Nanobody variants against ribosomal protein bS16

The starting design is a 122-residue nanobody modelled against bS16, a protein of the small ribosomal subunit of Bdellovibrio bacteriovorus. It rests mainly through CDR2 and CDR3 on the target's strands and an adjoining helix. All structures and binding effects here are predictions from computer models of the interface, and none has been measured.

Target sequence: MAVVIRLARMGAKHEPKYRVTVADSRRYVTGKFLDILGTYIPSPKGNDKKIELDLAKVEEWIKKGAQPTDRVKHVIKLAQAK

Starting nanobody: QVQLQESGGGLVQPGGSLRLSCAASGFSSSKYVMYWVRQAPGEGREWVSVINKDGDITYYADSVKGRFTIARDNVKNTLYLLMDSLKSDDTAVYYCAARPVGIRDFRAKPHWGQGTQVTVSS

Predicted complex (target, then binder):
């Protein structure tokens, strides 16, 4: 089983919002996930936060062999810069 | 009142089997990712296995792959861990945990059980 950390789109058309999810790479087509680790909103409006991420849980999943996508690596880097 | 109650632990010989159960009460476990986590004496907690809310995606630590099976019964509000081919290294207190997976809820504190002791000794 290949475990990945990826972005899953949840926003409306023209309102991109993403969940940061832990999923099985072989079952990506179903949109199902094992766990949710946060949210990413590239263009936040009002009081929306751009990034909400459970970094401790992200690190635990990576230690267990989960592979973050390049987009997730970018989100992690942004979360850590604060 | 929210509770997770583990059962099924005990003393078993190497190569033996046990089935752990975790009964949830006071909440619907069907909206939660469920974990088995173990802690050996003098060590930190180790994730053993994880199962998604629907029961169709599972994760196993490398140390238990092929020997342990996680399952859930959302009708009975119960989580299971089937442990086969037990080794002395599996000796630990086993905890059940439930983490919400709603977008607004993912930062909420997990619910934890009290643990059940598994001892593998000849």
């Amino acid at each position: 089983m290949a475990v990945v950390i990826r972005l899953a789109r949840m926003g409306a058309k023209h309102e991109p919002k993403y969940r940061v999810t832990v999923a099985d790479s072989r079952r990506y087509v179903t949109g199902k996930f094992l766990d949710i680790l946060g949210t990413y909103i590239p263009s936040p409006k009002g009081n929306d936060k751009k990034i909400e991420l459970d970094l401790a849980k992200v690190e635990e999943w990576i230690k267990k062999g989960a592979q973050p996508t390049d987009r997730v690596k970018h989100v992690i880097k942004l979360a850590q810069a604060k | 009142q929210v509770q997770l109650q583990e059962s099924g632990g005990g003393l078993v010989q190497p190569g033996g089997s046990l089935r752990l159960s975790c009964a949830a009460s006071g909440f619907s476990s069907s909206k939660y990712v469920m974990y088995w986590v173990r802690q050996a004496p003098g060590e930190g907690r180790e994730w053993v296995s994880v199962i998604n809310k629907d029961g169709d995606i599972t994760y196993y630590a490398d140390s238990v792959k092929g020997r342990f099976t996680i399952a859930r019964d959302n009708v009975k509000n119960t989580l299971y861990l089937l442990m086969d081919s037990l080794k002395s290294d599996d000796t630990a207190v086993y905890y059940c945990a439930a983490r919400p997976v709603g977008i607004r809820d993912f930062r909420a504190k997990p619910h934890w059980g009290q643990g059940t002791q598994v001892t593998v000794s000849s």

Numbering is sequential along each chain and follows no antibody scheme. In CDR2, Val50, Asn52 and Ile57 gather around target Leu34, Asp56 forms a salt bridge with target Lys32, and Tyr59 lies against target Trp61 and Lys64. Framework Trp47 leans on the target's helix, and CDR1 Tyr35 hydrogen-bonds to target Asp35. In CDR3, Arg99 pairs with target Asp35 and Asp54, while Val101, Ile103 and Phe106 supply nonpolar contacts.

The first variant swaps binder Lys31 to Asn, at a CDR1 position with no lasting target contact. The swap is predicted to be neutral. Asn31 makes no lasting contact either, which probably explains the indifference, and the starting design remains the current lead.

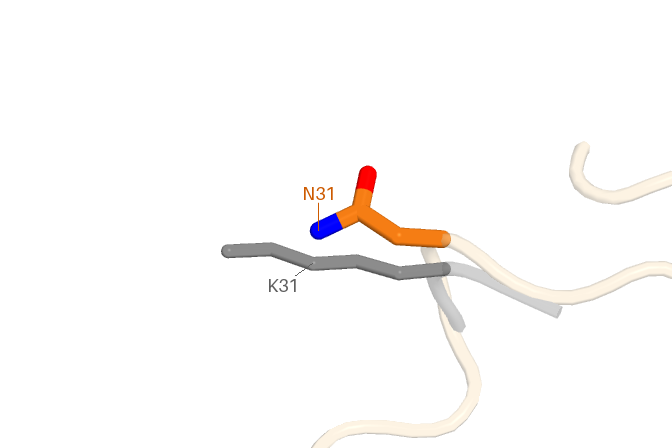
Binder Lys31 to Asn, with the old side chain gray and the new one orange; target residues, blue in close-ups, are too distant to appear here. Only one of the repeated predictions is pictured each time, with dashes for its possible hydrogen bonds; the discussion ignores those that don't recur across predictions.

The next variant combines binder Ile57 to Ala and Val101 to Gly. Ile57 rests against target Lys32, Phe33 and Leu34, and Val101 against target Ile36. The pair scores far below the lead, and the model cannot place the nanobody reliably. Both swaps remove nonpolar surface, a plausible cause, but their shares cannot be separated.

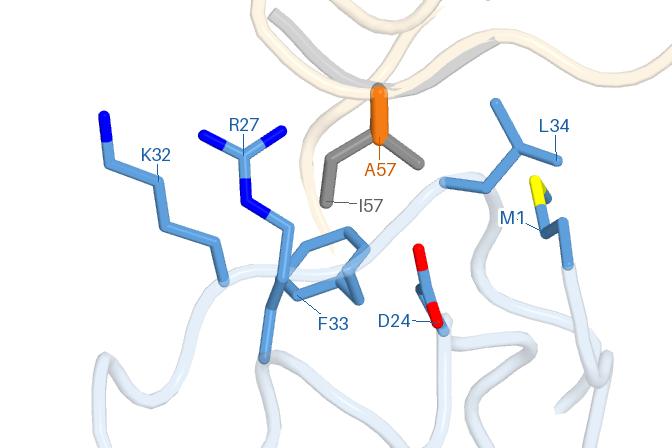
Binder Ile57 to Ala, overlaid on the earlier pose, near target Arg27, Lys32, Phe33 and Leu34.

Binder Thr58 to Leu changes a CDR2 residue that only grazes target Met1. It is predicted to be strongly deleterious, and no dependable pose emerges. So slight a contact does not explain so large a loss.

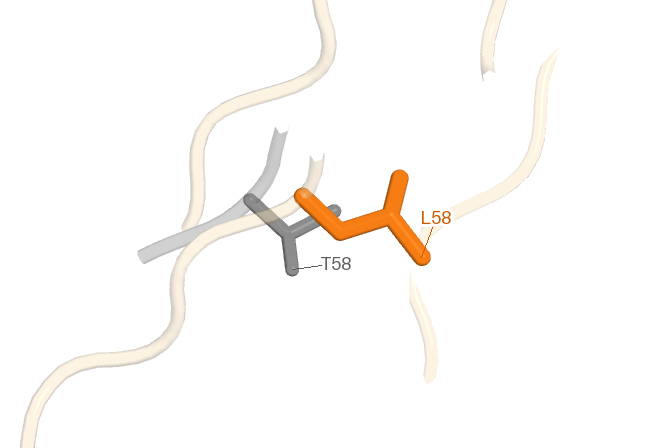
Binder Thr58 to Leu, with no target residue near enough to draw.

Binder Val101 to Asp puts a charge on the CDR3 side chain that meets target Ile36. This variant scores below the lead, with its placement uncertain. A carboxylate is probably a poor partner for isoleucine, and nearby target Asp35 may repel it.

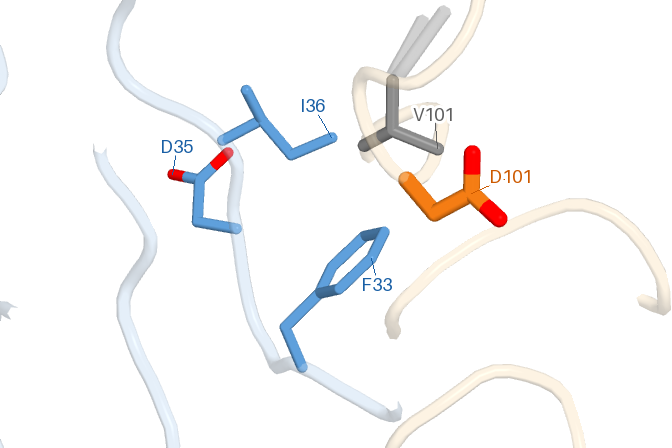
Binder Val101 to Asp beside target Phe33, Asp35 and Ile36.

Binder Asn52 to Val comes together with Arg99 to Tyr. Asn52 lies on target Leu34. Arg99 forms salt bridges with target Asp35 and Asp54, hydrogen-bonds to the backbone of target Ile36, and sits against target Lys57 despite their like charges. The combination scores far below the lead and has no trustworthy pose. Tyrosine cannot keep the salt bridges, though this variant alone cannot assign the loss to either swap.

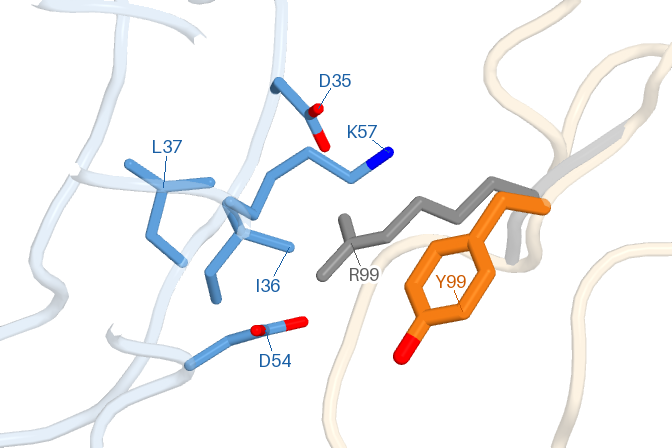
Binder Arg99 to Tyr, overlaid on the earlier pose, among target Asp35, Ile36, Leu37, Asp54 and Lys57.

Binder Ile51 to Tyr enlarges a CDR2 residue that just brushes target Leu34. The predicted effect is strongly deleterious, and the complex is left ill defined. This position usually points into a nanobody's core, so the ring may disturb the support for CDR2.

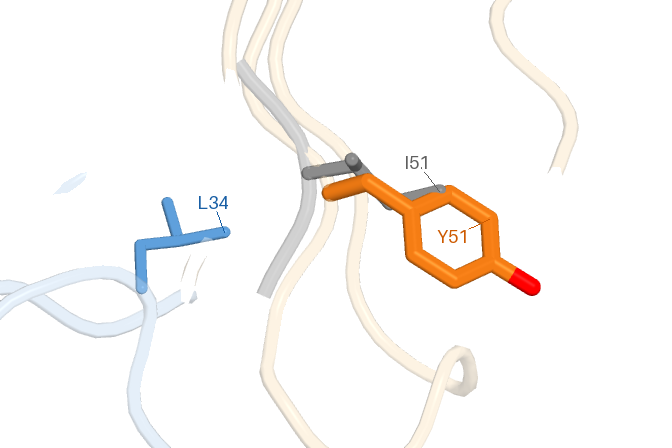
Binder Ile51 to Tyr near target Leu34.

Binder Ile57 to Thr alters the side chain lying across target Lys32, Phe33 and Leu34, this time as a single swap. It scores far below the lead, with no reliable placement. Threonine keeps the branched shape but is shorter and polar, which suggests that this patch needs isoleucine's nonpolar bulk.

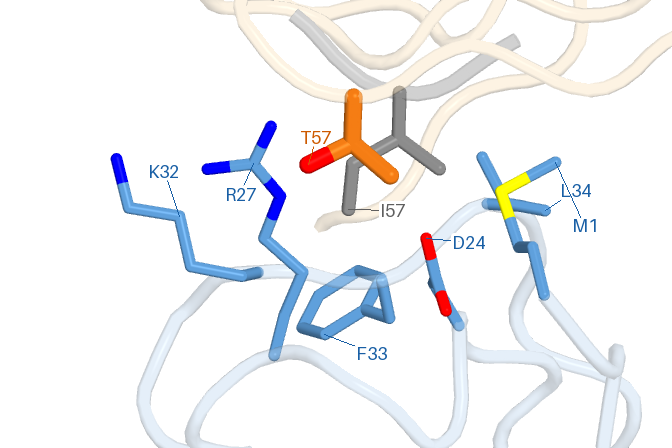
Binder Ile57 to Thr, with target Arg27, Lys32, Phe33 and Leu34 among its neighbours.

Binder Asn52 to Val now appears alone, at the contact with target Leu34. It is predicted to be strongly deleterious and yields no settled pose, so it could by itself account for the earlier loss alongside Tyr99. Although valine might seem a natural partner for leucine, the site appears to need asparagine's shape or its polar amide.

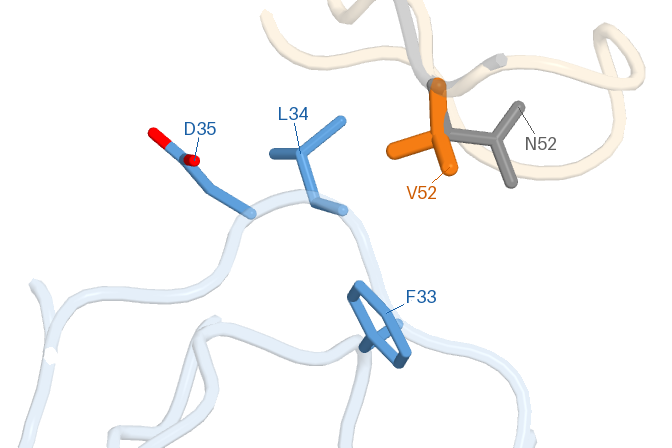
Binder Asn52 to Val, overlaid on the earlier pose, by target Phe33, Leu34 and Asp35.

Binder Gly102 to Ser adds a side chain at a CDR3 position with no persistent target contact. The variant scores above the starting design and becomes the current lead. Ser102 only skims target Ile36, but contacts shift elsewhere. Binder Tyr59 gains target Met1 and Val3, and binder Phe106 gains target Leu53. Meanwhile binder Tyr35 loses its hydrogen bond to target Asp35, and binder Trp47 stops packing against target Lys57 and Glu60. Serine may restrain the loop and favor a slightly different seating.

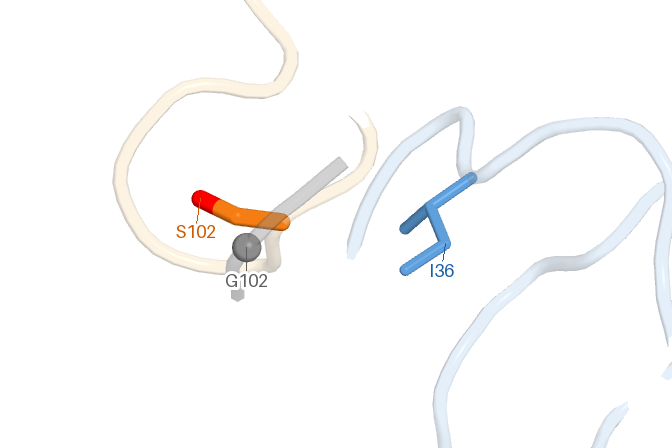
Binder Gly102 to Ser next to target Ile36.

With Ser102 carried forward, binder Ile103 to Trp is paired with Phe106 to Tyr. Ile103 touches target Met10 and Arg19, while Phe106 nestles against target Ile36, Leu37, Gly38, Glu52, Leu53 and Asp54. The pair is predicted to be strongly deleterious, and the model finds no convincing arrangement. Either the larger ring or the added hydroxyl could crowd a close fit.

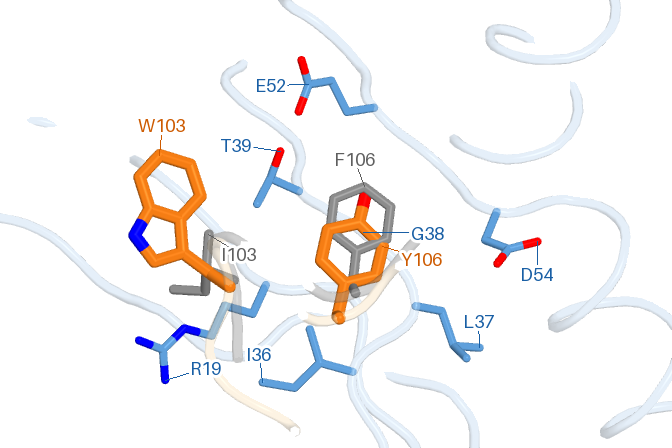
Binder Ile103 to Trp and Phe106 to Tyr, with target residues including Arg19, Ile36, Leu37 and Glu52.

Binder Lys31 to Asn returns, accompanied by binder Asp54 to Tyr in CDR2. Lys31 has no regular partner, and Asp54 makes only glancing contact with target Lys32. Together the swaps are predicted to be beneficial, and both enter the current lead. Tyr54 now lies against target Lys32, while Asn31 stays unengaged. An aromatic ring can cover lysine's hydrocarbon stem, which is a plausible source of the gain given that Asn31 was neutral earlier, but Tyr54 is not tested alone.

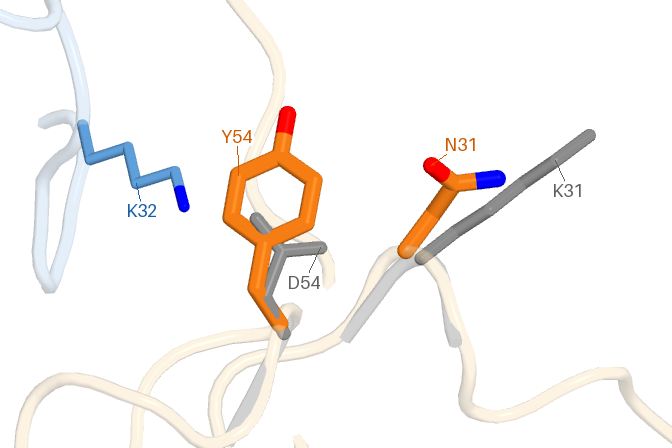
Binder Asp54 to Tyr and Lys31 to Asn, shown with target Lys32.

Another variant joins binder Asn52 to Val with Arg99 to Lys. In the current lead, Asn52 touches target Leu34 and hydrogen-bonds to the backbone of target Phe33, and Arg99 pairs with target Asp35 beside target Lys57. The result scores far below the lead and cannot be positioned with confidence. Valine has no side-chain group for hydrogen bonding and was already costly alone, so whether lysine can replace Arg99 stays open.

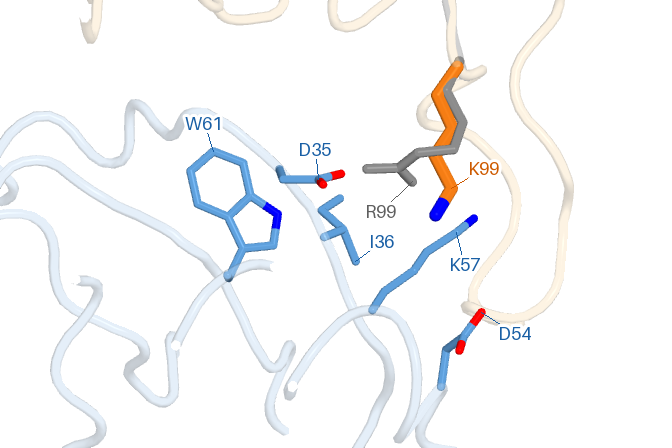
Binder Arg99 to Lys, overlaid on the earlier pose, among target Asp35, Ile36, Asp54, Lys57 and Trp61.

Binder Asp56 to Glu is combined with Phe106 to His. Asp56 holds a salt bridge to target Lys32. Phe106 covers target Ile36 through Gly38 and Glu52 through Asp54, and its backbone hydrogen-bonds to target Lys57. The prediction is strongly deleterious, with no clear pose. Glutamate keeps the charge but changes its reach, and histidine is smaller and more polar than phenylalanine. Either or both could be responsible.

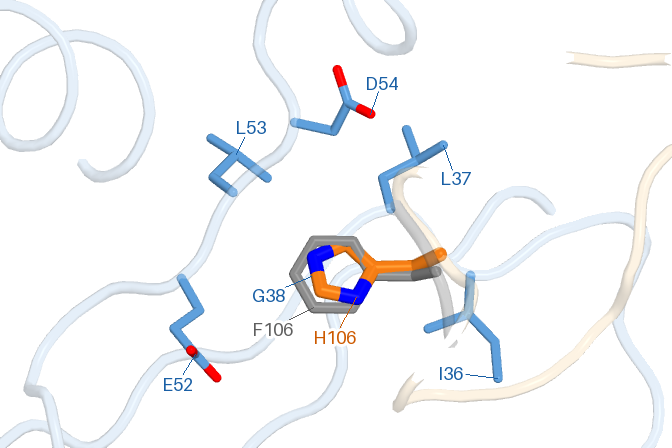
Binder Phe106 to His against target Ile36, Leu37, Gly38, Glu52, Leu53 and Asp54.

Binder Val33 to Leu lengthens a CDR1 side chain that scarcely reaches target Leu34 and Asp35. This variant scores above the lead and replaces it. Leu33 now rests against both target residues, so the extra reach probably fills a small gap.

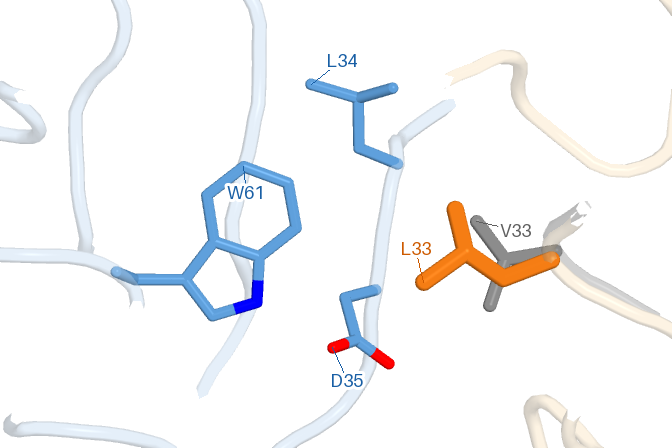
Binder Val33 to Leu near target Leu34, Asp35 and Trp61.

On the lead carrying Leu33, binder Asn52 to Met replaces the residue that bonds to the backbone of target Phe33 and touches target Leu34. It scores far below the lead, and its pose is unresolved. Methionine and valine differ in shape but both lack the amide, which points to hydrogen bonding as the likely need here.

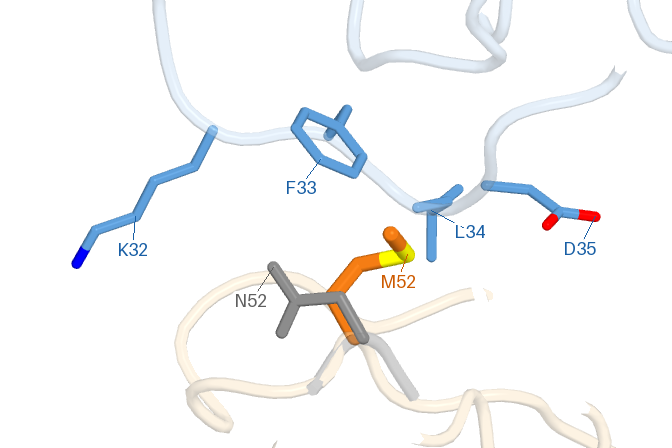
Binder Asn52 to Met, overlaid on the earlier pose, by target Lys32, Phe33, Leu34 and Asp35.

Binder Asp56 to Asn removes the charge from a residue that now forms salt bridges with target Arg27 and Lys32, plus a backbone hydrogen bond to that arginine. The swap is predicted to be deleterious. Asn56 keeps the backbone bond and still touches target Lys32, but the salt bridges are gone. Since the shape hardly changes, the lost charge is the likely cause.

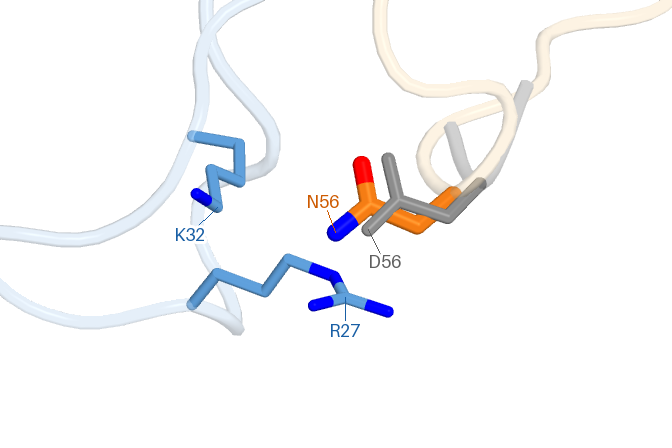
Binder Asp56 to Asn with target Arg27 and Lys32.

Binder Arg107 to Leu changes a CDR3 residue in faint contact with target Glu52, Leu53, Asp54 and Lys57. The variant scores below the lead. Leu107 settles against target Asp54, but binder Val101 loses target Ile36, and binder Ala108 loses its backbone hydrogen bond to target Lys57. Arginine may suit the nearby acidic residues better and help hold the loop in place.

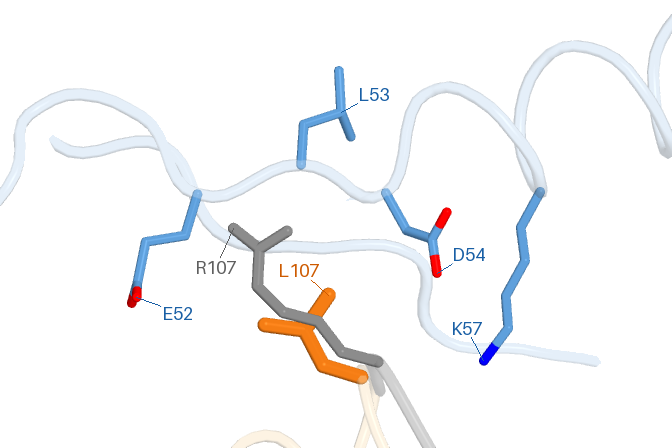
Binder Arg107 to Leu beside target Glu52, Leu53, Asp54 and Lys57.

The best design overall carries Lys31 to Asn, Val33 to Leu, Asp54 to Tyr and Gly102 to Ser. It scores far above the starting design, and its interface is modelled with confidence.

Final nanobody: QVQLQESGGGLVQPGGSLRLSCAASGFSSSNYLMYWVRQAPGEGREWVSVINKYGDITYYADSVKGRFTIARDNVKNTLYLLMDSLKSDDTAVYYCAARPVSIRDFRAKPHWGQGTQVTVSS

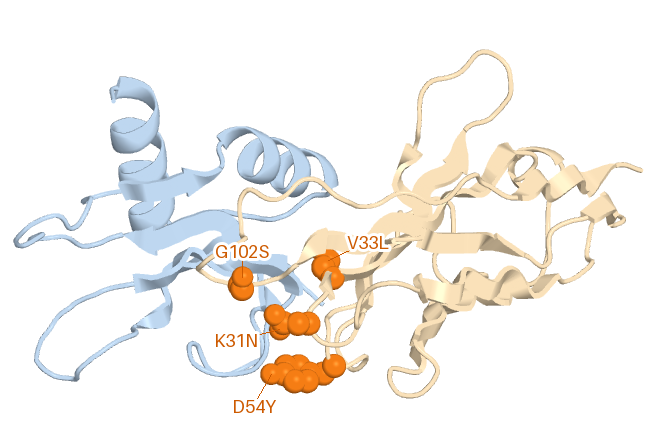
The whole final complex, with the target pale blue, the binder pale orange and the side chains that differ from the start as orange spheres.

The predictions favor a binder that covers the target from Lys32 to Gly38 with closely fitted nonpolar side chains and a few well-placed polar ones. In CDR2, that means an amide at binder position 52 for the backbone of target Phe33, a negative charge at 56 for target Arg27 and Lys32, and isoleucine's bulk at 57. Binder Tyr54 on target Lys32 belongs to a favored pair of swaps, and leucine at binder 33 reaches target Leu34 and Asp35 better than valine. Binder Trp47, Val50 and Tyr59 cover target Trp61 and Lys64, though no variant tests them.

In CDR3, the predictions favor valine over an acid at 101, serine over glycine at 102, and arginine over leucine at 107. Binder Arg99 on target Asp35, Ile103 by target Met10 and Arg19, and Phe106 across the strands are sensible to keep, although each is changed only alongside another swap. The changes to avoid are nonpolar replacements for binder Asn52, a smaller or polar residue at 57 and loss of charge at 56, along with tyrosine at 51 and leucine at 58, where predicted binding suffers greatly even though the original residues hardly meet the target.